The nanobody covers a mixed surface on a TNT domain-containing protein from Pseudonocardiaceae: a stretch of largely hydrophobic strands, flanked by a polar loop with a nearby arginine on one side and a cluster of aromatic side chains on the other. The structures here are computed, and every effect on binding comes from a calculation on the modelled interface rather than an experiment.

Target sequence: MELEPGTEIDRFGEDDGNLVYAVGTPFSERSLVPEWVERPYHAYRVRQPVQVLTGAAIPWFEQPGGGTAYLLPDAIGELVALGRLVEISGRDRPRG

Starting nanobody: EVQLVESGGGLVQAGGSLRLSCVASGIPIRDLPMAWYRQPPGNERDWVATIIGDYLEYADSVKGRFTVSRDNAKNTLYLQMNSLEPEDTATYYCWDGFFSIWGQGTLVTVSS

In silico complex, binder last:
Amino acid sequence: MELEPGTEIDRFGEDDGNLVYAVGTPFSERSLVPEWVERPYHAYRVRQPVQVLTGAAIPWFEQPGGGTAYLLPDAIGELVALGRLVEISGRDRPRG
Amino acid sequence: EVQLVESGGGLVQAGGSLRLSCVASGIPIRDLPMAWYRQPPGNERDWVATIIGDYLEYADSVKGRFTVSRDNAKNTLYLQMNSLEPEDTATYYCWDGFFSIWGQGTLVTVSS
């Protein structure tokens, strides 16, 4: 699928990865390693269309999953450098 | 389309080593939750190891003998198997824990 400009996504972790979620997805719906809730939280906005693979996070680590996840074609930092994404501020890390 | 292709299986003597590869195409794997499973002849598929980012987890039966690693430049997941035992004989599969995609498997036979 294609993420349209203006779409907002987020991540617990640094910009060297390519797995992101629809902004505001509760942590428990992401099926991530539980300790990763302590990682820096970052949000991004799509500036130019980005082709992604999408799916629902499977249940893992005794967590329900089900959050909408996107696999980016490159690391977040590369997409930001190319102007495809921009980091945004003022988003609260989701509770859950 | 996303595909996973395992290779590196073969016949090895007990105590020996093999390195299996799982080459992914269609998506960068750098953050993809992935796992290795194995299916011994006539048995069900058993979990072997999981990698999520830099998090690694191993089944008790392989701890200390098997190591998972990832090469993002080659978009490849590895399973280094040391101190192999006849009980490790199985078809080994890599699995994408996000889309539930399986590879075709690669056969490892450990002779005594």

Residues are numbered sequentially along each chain, not by an antibody scheme. At the outset, CDR1 lies along the target's G17–L19 segment, CDR2 meets its V33, W36, W60 and F61, and CDR3 rests on the strands bearing its L53 and L71. Each design is built on, and compared with, the best so far, the incumbent.

## Design 1: position 27

I27→W in CDR1 is favored by the calculation and becomes the incumbent. The isoleucine rests on the target's L53 and L71. Tryptophan keeps both, spreads onto Q51, V52, L72 and P73, and hydrogen-bonds to the backbone of L71 and L72. A broad ring with a polar NH seems to suit a hydrophobic patch edged by exposed backbone.

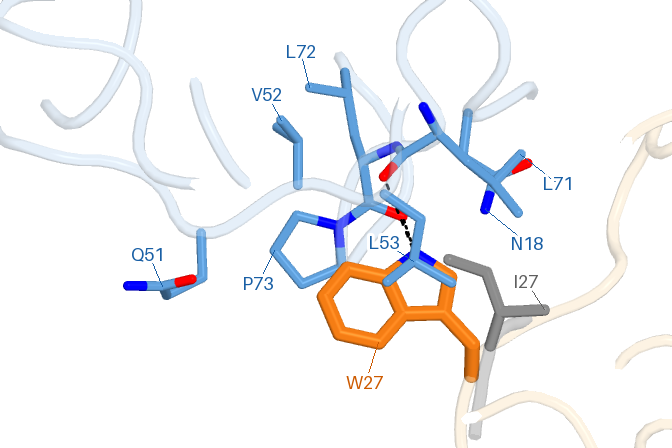
I27→W beside target L53, L71, L72 and P73, with the old side chain gray, the new one orange and target residues blue. The close-ups each come from a single predicted structure, whose polar contacts are dashed; a bond that most other predictions lack is treated as absent in the text.

## Design 2: position 52

I52→V in CDR2 makes no appreciable predicted difference, so the incumbent stays. Valine retains the isoleucine's contacts with the target's W36, W60 and F61 and also meets V33. This aromatic cluster apparently tolerates a slightly smaller aliphatic partner.

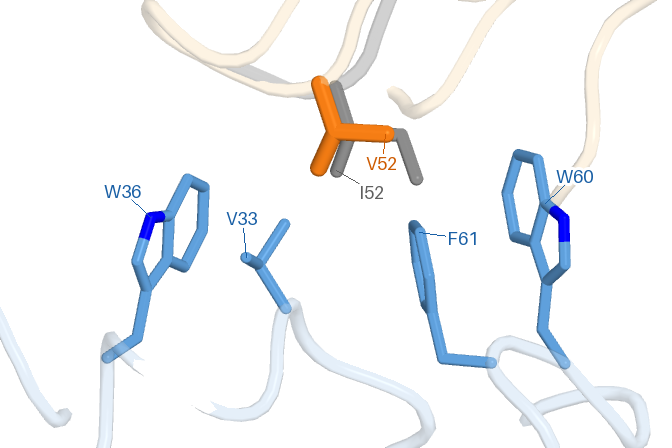
I52→V among target V33, W36, W60 and F61.

## Design 3: positions 55 and 99

Y55→V/F99→Y, in CDR2 and CDR3, gives a predicted loss and is dropped. Y55 lies against the target's V33 and F61, whereas valine reaches only V33. The new Y99 keeps the phenylalanine's contact with target L53 and adds packing and a backbone hydrogen bond at T54. Losing F61 could outweigh that bond, but the edits cannot be separated here.

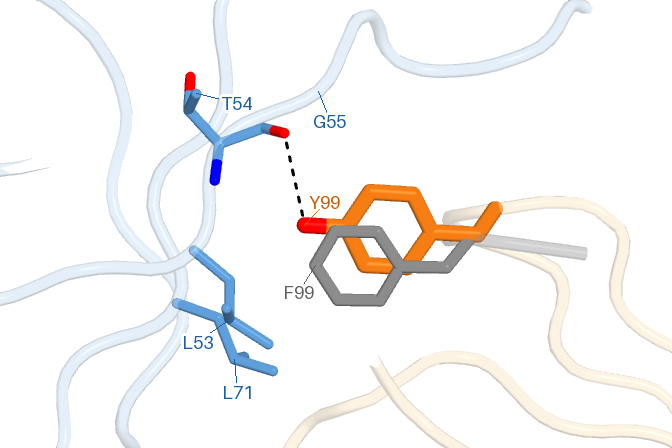
F99→Y near target L53, T54, G55 and L71.

## Design 4: positions 29 and 31

The calculation disfavors I29→V/D31→R, both in CDR1, and the incumbent stands. No reliable docking emerges, so only the old contacts can guide us. I29 just grazes the target's N18, but D31 forms a salt bridge with target R11 and hydrogen-bonds to the backbone of N18 and L19. Placing an arginine opposite R11 is the likelier culprit.

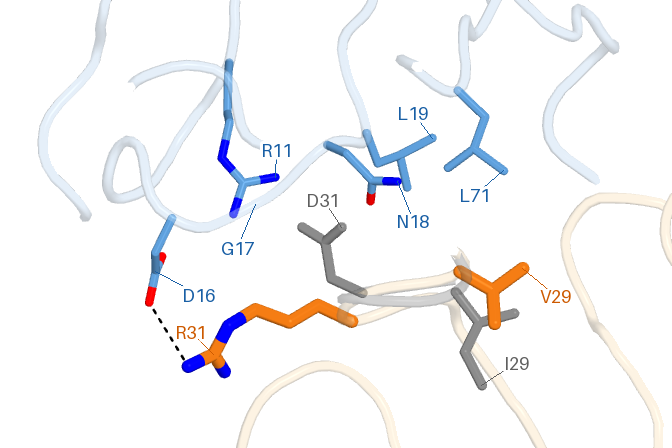
D31→R and I29→V by target R11, G17, N18 and L19.

## Design 5: position 32

With L32→W in CDR1, predicted binding is essentially unchanged, and the leucine is kept. Either side chain leans on the target's L71, which the binder's F99 now touches too. The larger ring finds no new partner, which may be why its bulk earns nothing.

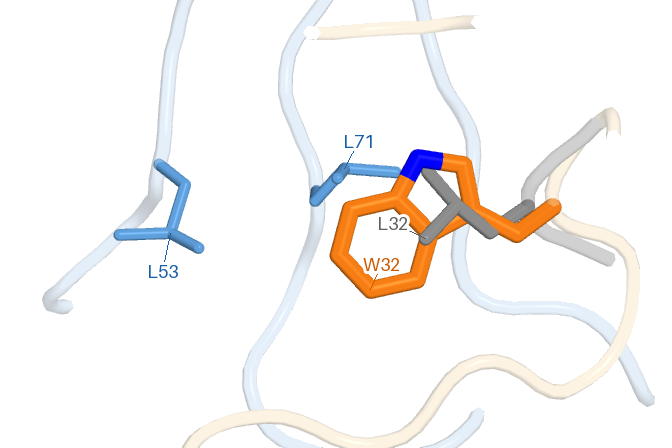
L32→W next to target L53 and L71.

## Design 6: positions 33 and 52

P33→L/I52→L, in CDR1 and CDR2, brings a predicted gain, and both edits carry forward. The proline touches the target's L19 and W60; L33 instead lies against I58, W60 and F61. L52 keeps target W36 and F61 and exchanges W60 for the target's L32. The leucines plausibly fill the aromatic cluster better together, even though the binder's R30 gives up a salt bridge to target E78.

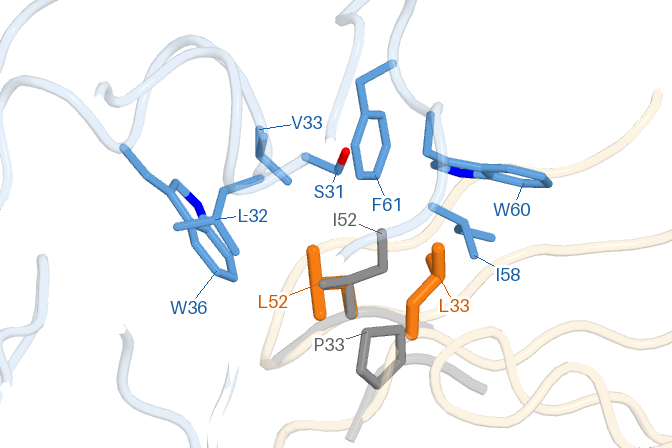
P33→L and I52→L among target L32, W36, I58, W60 and F61.

## Design 7: positions 30 and 31

R30→S/D31→Q in CDR1 is strongly disfavored by the calculation and is discarded. In the incumbent, the binder's R30 hydrogen-bonds to the backbone of target D16 and lies along G17 and N18, while D31 pairs with target R11. The variant cannot be placed with confidence. Glutamine is polar but cannot replace a salt bridge, and serine lacks arginine's reach, so either edit may contribute.

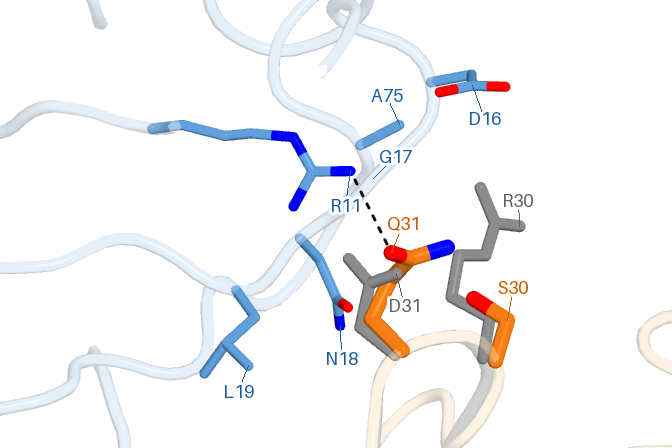
R30→S and D31→Q near target R11, D16, G17, N18 and L19.

## Design 8: position 98

F98→M in CDR3 is neutral in the calculation and is not adopted. Both side chains cover the target's L19, T54, A69 and L71; methionine lets go of L53 and G55 and picks up Y70. A flexible hydrophobic chain seems to serve about as well as the ring on these strands.

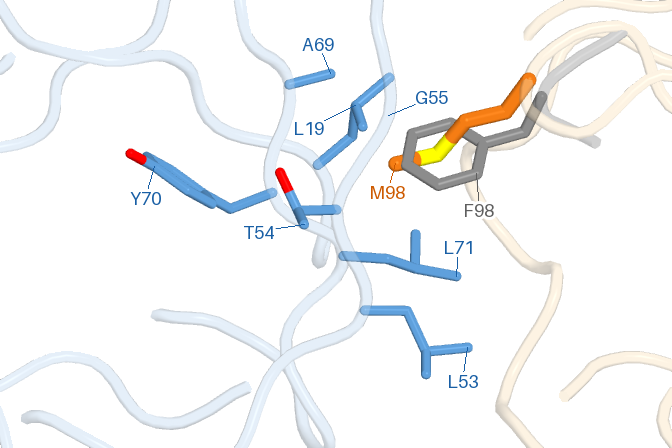
F98→M over target L19, T54, A69, Y70 and L71.

## Design 9: position 52

A predicted loss follows L52→Y in CDR2, so leucine remains. Tyrosine keeps the contacts with the target's L32, W36 and F61 and adds W60, so the contacts alone do not explain the result. A rigid ring with a hydroxyl may fit this hydrophobic site less comfortably than valine, isoleucine or leucine.

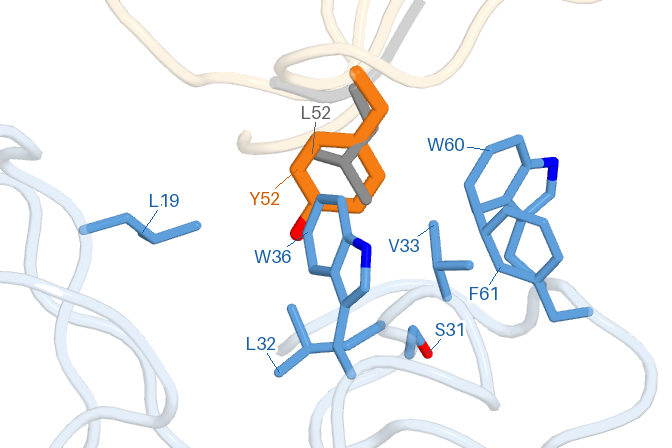
L52→Y among target L32, W36, W60 and F61.

## Design 10: positions 27 and 31

W27→T/D31→W in CDR1 produces a large predicted loss and goes no further. The model offers no trustworthy arrangement of the complex. Threonine is too short to reproduce W27's coverage of the target from Q51 to P73, and tryptophan cannot supply D31's charge opposite target R11. Both anchors change at once, so the blame cannot be divided.

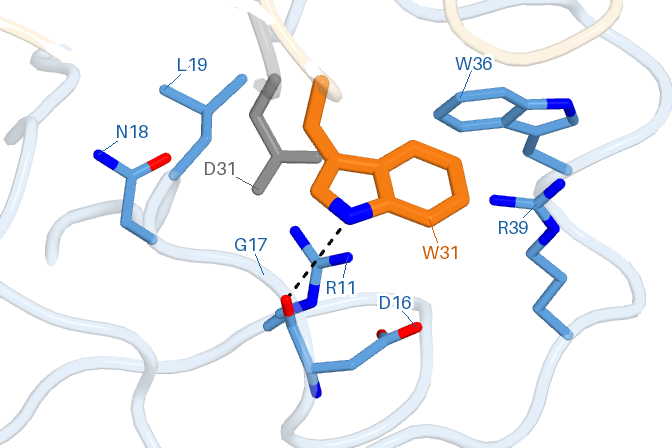
D31→W near target R11, D16, G17, N18 and L19.

## Design 11: positions 55 and 99

Y55→W/F99→Y, in CDR2 and CDR3, is disfavored by the calculation, leaving the incumbent in place. Tryptophan preserves Y55's contacts with the target's V33 and F61, although the binder's L33 slips off F61. Y99, like the phenylalanine, touches target L53, this time without a hydrogen bond. Designs 3 and 11 share F99→Y, which makes it suspect, but it is never tested alone.

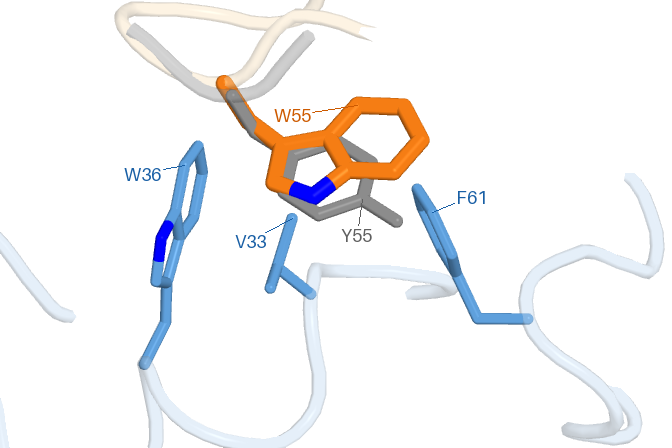
Y55→W beside target V33, W36 and F61.

## Design 12: position 99

The calculation favors F99→M in CDR3, making it the new incumbent. The contacts offer little explanation: phenylalanine rests on the target's L53, while methionine only brushes T54. Elsewhere, the binder's F98 gains target Y70 and its R30 leaves target N18. Perhaps a flexible chain lets CDR3 settle more easily than a ring does.

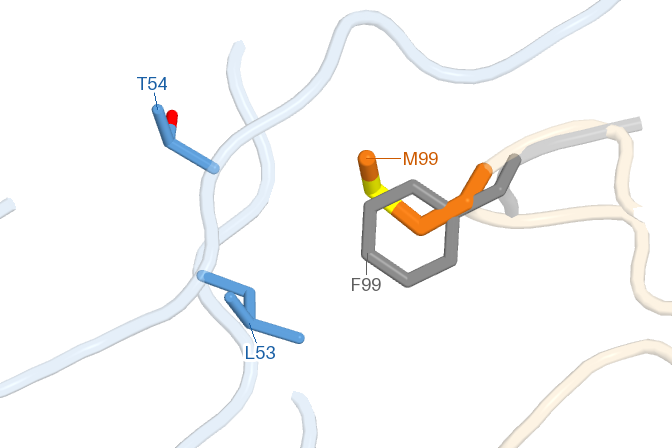
F99→M near target L53 and T54.

## Design 13: positions 28 and 31

For P28→Q/D31→Y in CDR1 the result is a predicted loss, and neither edit is kept. Q28 retains the proline's backbone hydrogen bond to target N18 and adds bonds to D74 and the P73 backbone. Y31 hydrogen-bonds to target D16 but forfeits the R11 salt bridge and the backbone bonds at N18 and L19. The binder's W27 also loses target V52, L53 and L72. The new polar contacts, including a restored bridge from binder R30 to target E78, apparently do not compensate.

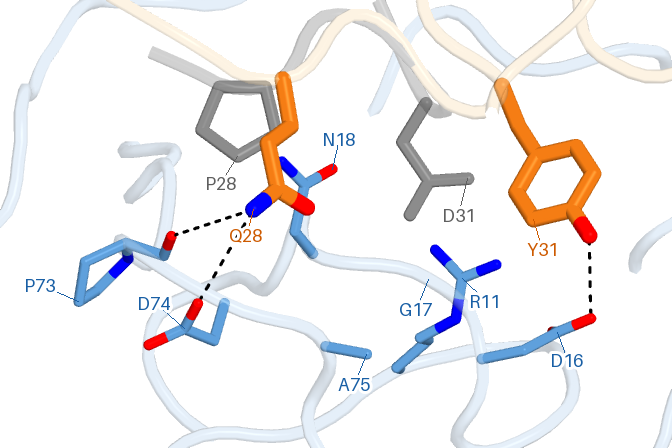
P28→Q and D31→Y near target R11, D16, N18, P73 and D74.

## Design 14: position 55

Y55→S in CDR2 is heavily disfavored by the calculation, so tyrosine stays. Serine still touches the target's V33 but cannot reach F61, which the binder's E57 now contacts. This edit stands alone, and it suggests that the tyrosine ring provides hydrophobic cover that a small polar side chain cannot.

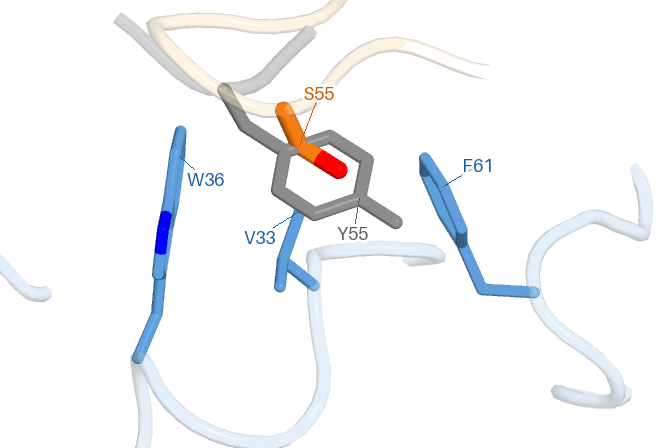
Y55→S beside target V33, W36 and F61.

## Design 15: positions 95 and 98

W95→F/F98→H in CDR3 yields a predicted gain and takes over as incumbent. F95 keeps the tryptophan's contact with target I58 but leaves W60, which the binder's framework W47 now meets. H98 keeps target L19 but abandons the phenylalanine's other strand contacts, instead hydrogen-bonding to the target's Y21 and the backbone of its R30 and S31. Histidine can both donate and accept such bonds, an attractive explanation, though F95 may share the credit.

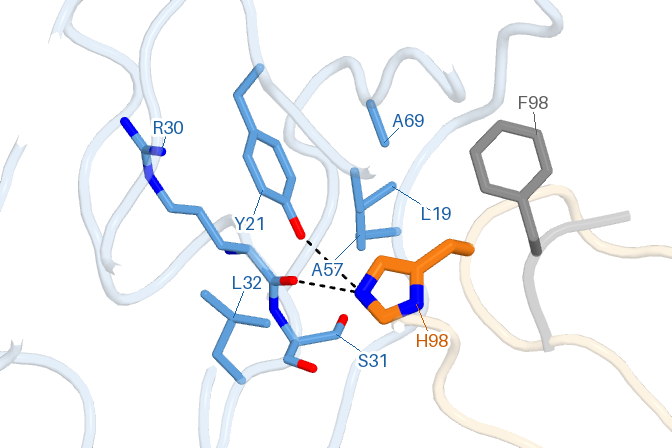
F98→H among target L19, Y21, R30 and S31.

## Design 16: position 97

G97→A in CDR3 leaves the prediction about level, and glycine is retained. The backbone hydrogen bond with target I58 survives. The added methyl touches target W60, while the binder's H98 loses its packing against target S31, small changes that may cancel.

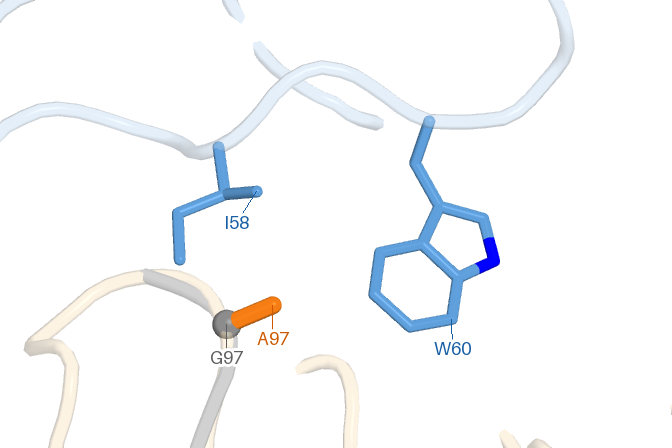
G97→A next to target I58 and W60.

## Design 17: positions 28 and 100

P28→R/S100→N, in CDR1 and CDR3, is favored by the calculation, and both edits are kept. Arginine, like the proline, only skims the target around N18 and L71. Serine makes glancing contact with target A56 and I58, whereas the longer asparagine hydrogen-bonds to the A56 backbone. The binder's E57 also gains a hydrogen bond to target W60. These bonds could account for the gain, but neither edit is isolated.

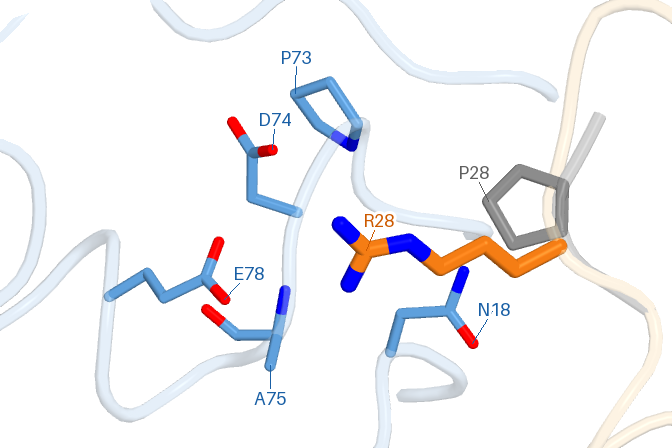
P28→R near target N18, P73, D74, A75 and E78.

## The resulting complex

Design 17 is the best overall, with a confidently modelled interface and a large predicted gain over the start. It carries I27→W/P28→R/P33→L/I52→L/W95→F/F98→H/F99→M/S100→N.

Final nanobody: EVQLVESGGGLVQAGGSLRLSCVASGWRIRDLLMAWYRQPPGNERDWVATILGDYLEYADSVKGRFTVSRDNAKNTLYLQMNSLEPEDTATYYCFDGHMNIWGQGTLVTVSS

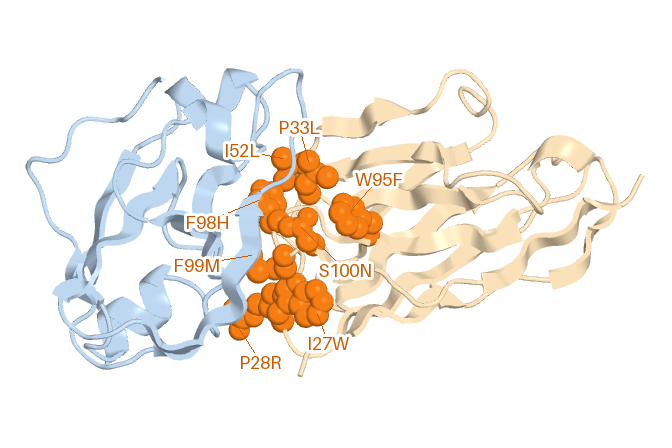
The whole final complex, with the target pale blue, the binder pale orange and side chains that differ from the start as orange spheres.

## What this target wants

On the strands, the predictions favor tryptophan at binder position 27 and methionine at 99, each supported by a single edit. In the final model both rest on the target's L53 and L71. At the polar loop, they favor keeping the binder's D31 against target R11 and the N18–L19 backbone, with binder R30 reaching target D16. Every design replacing D31 is disfavored, though each also carries another edit.

At the target's W36, W60 and F61 cluster, the predictions favor leucines at binder positions 33 and 52, introduced together, and the original tyrosine at 55. In CDR3 they favor F95 on target I58, with H98 and N100 bonding to nearby polar groups and backbone, although these too come from paired edits.

The calculation argues against serine at binder position 55 and tyrosine at 52 and, less conclusively, against tyrosine at 99 or giving up the acid at 31. Extra bulk at 32 or 97 brings no predicted benefit.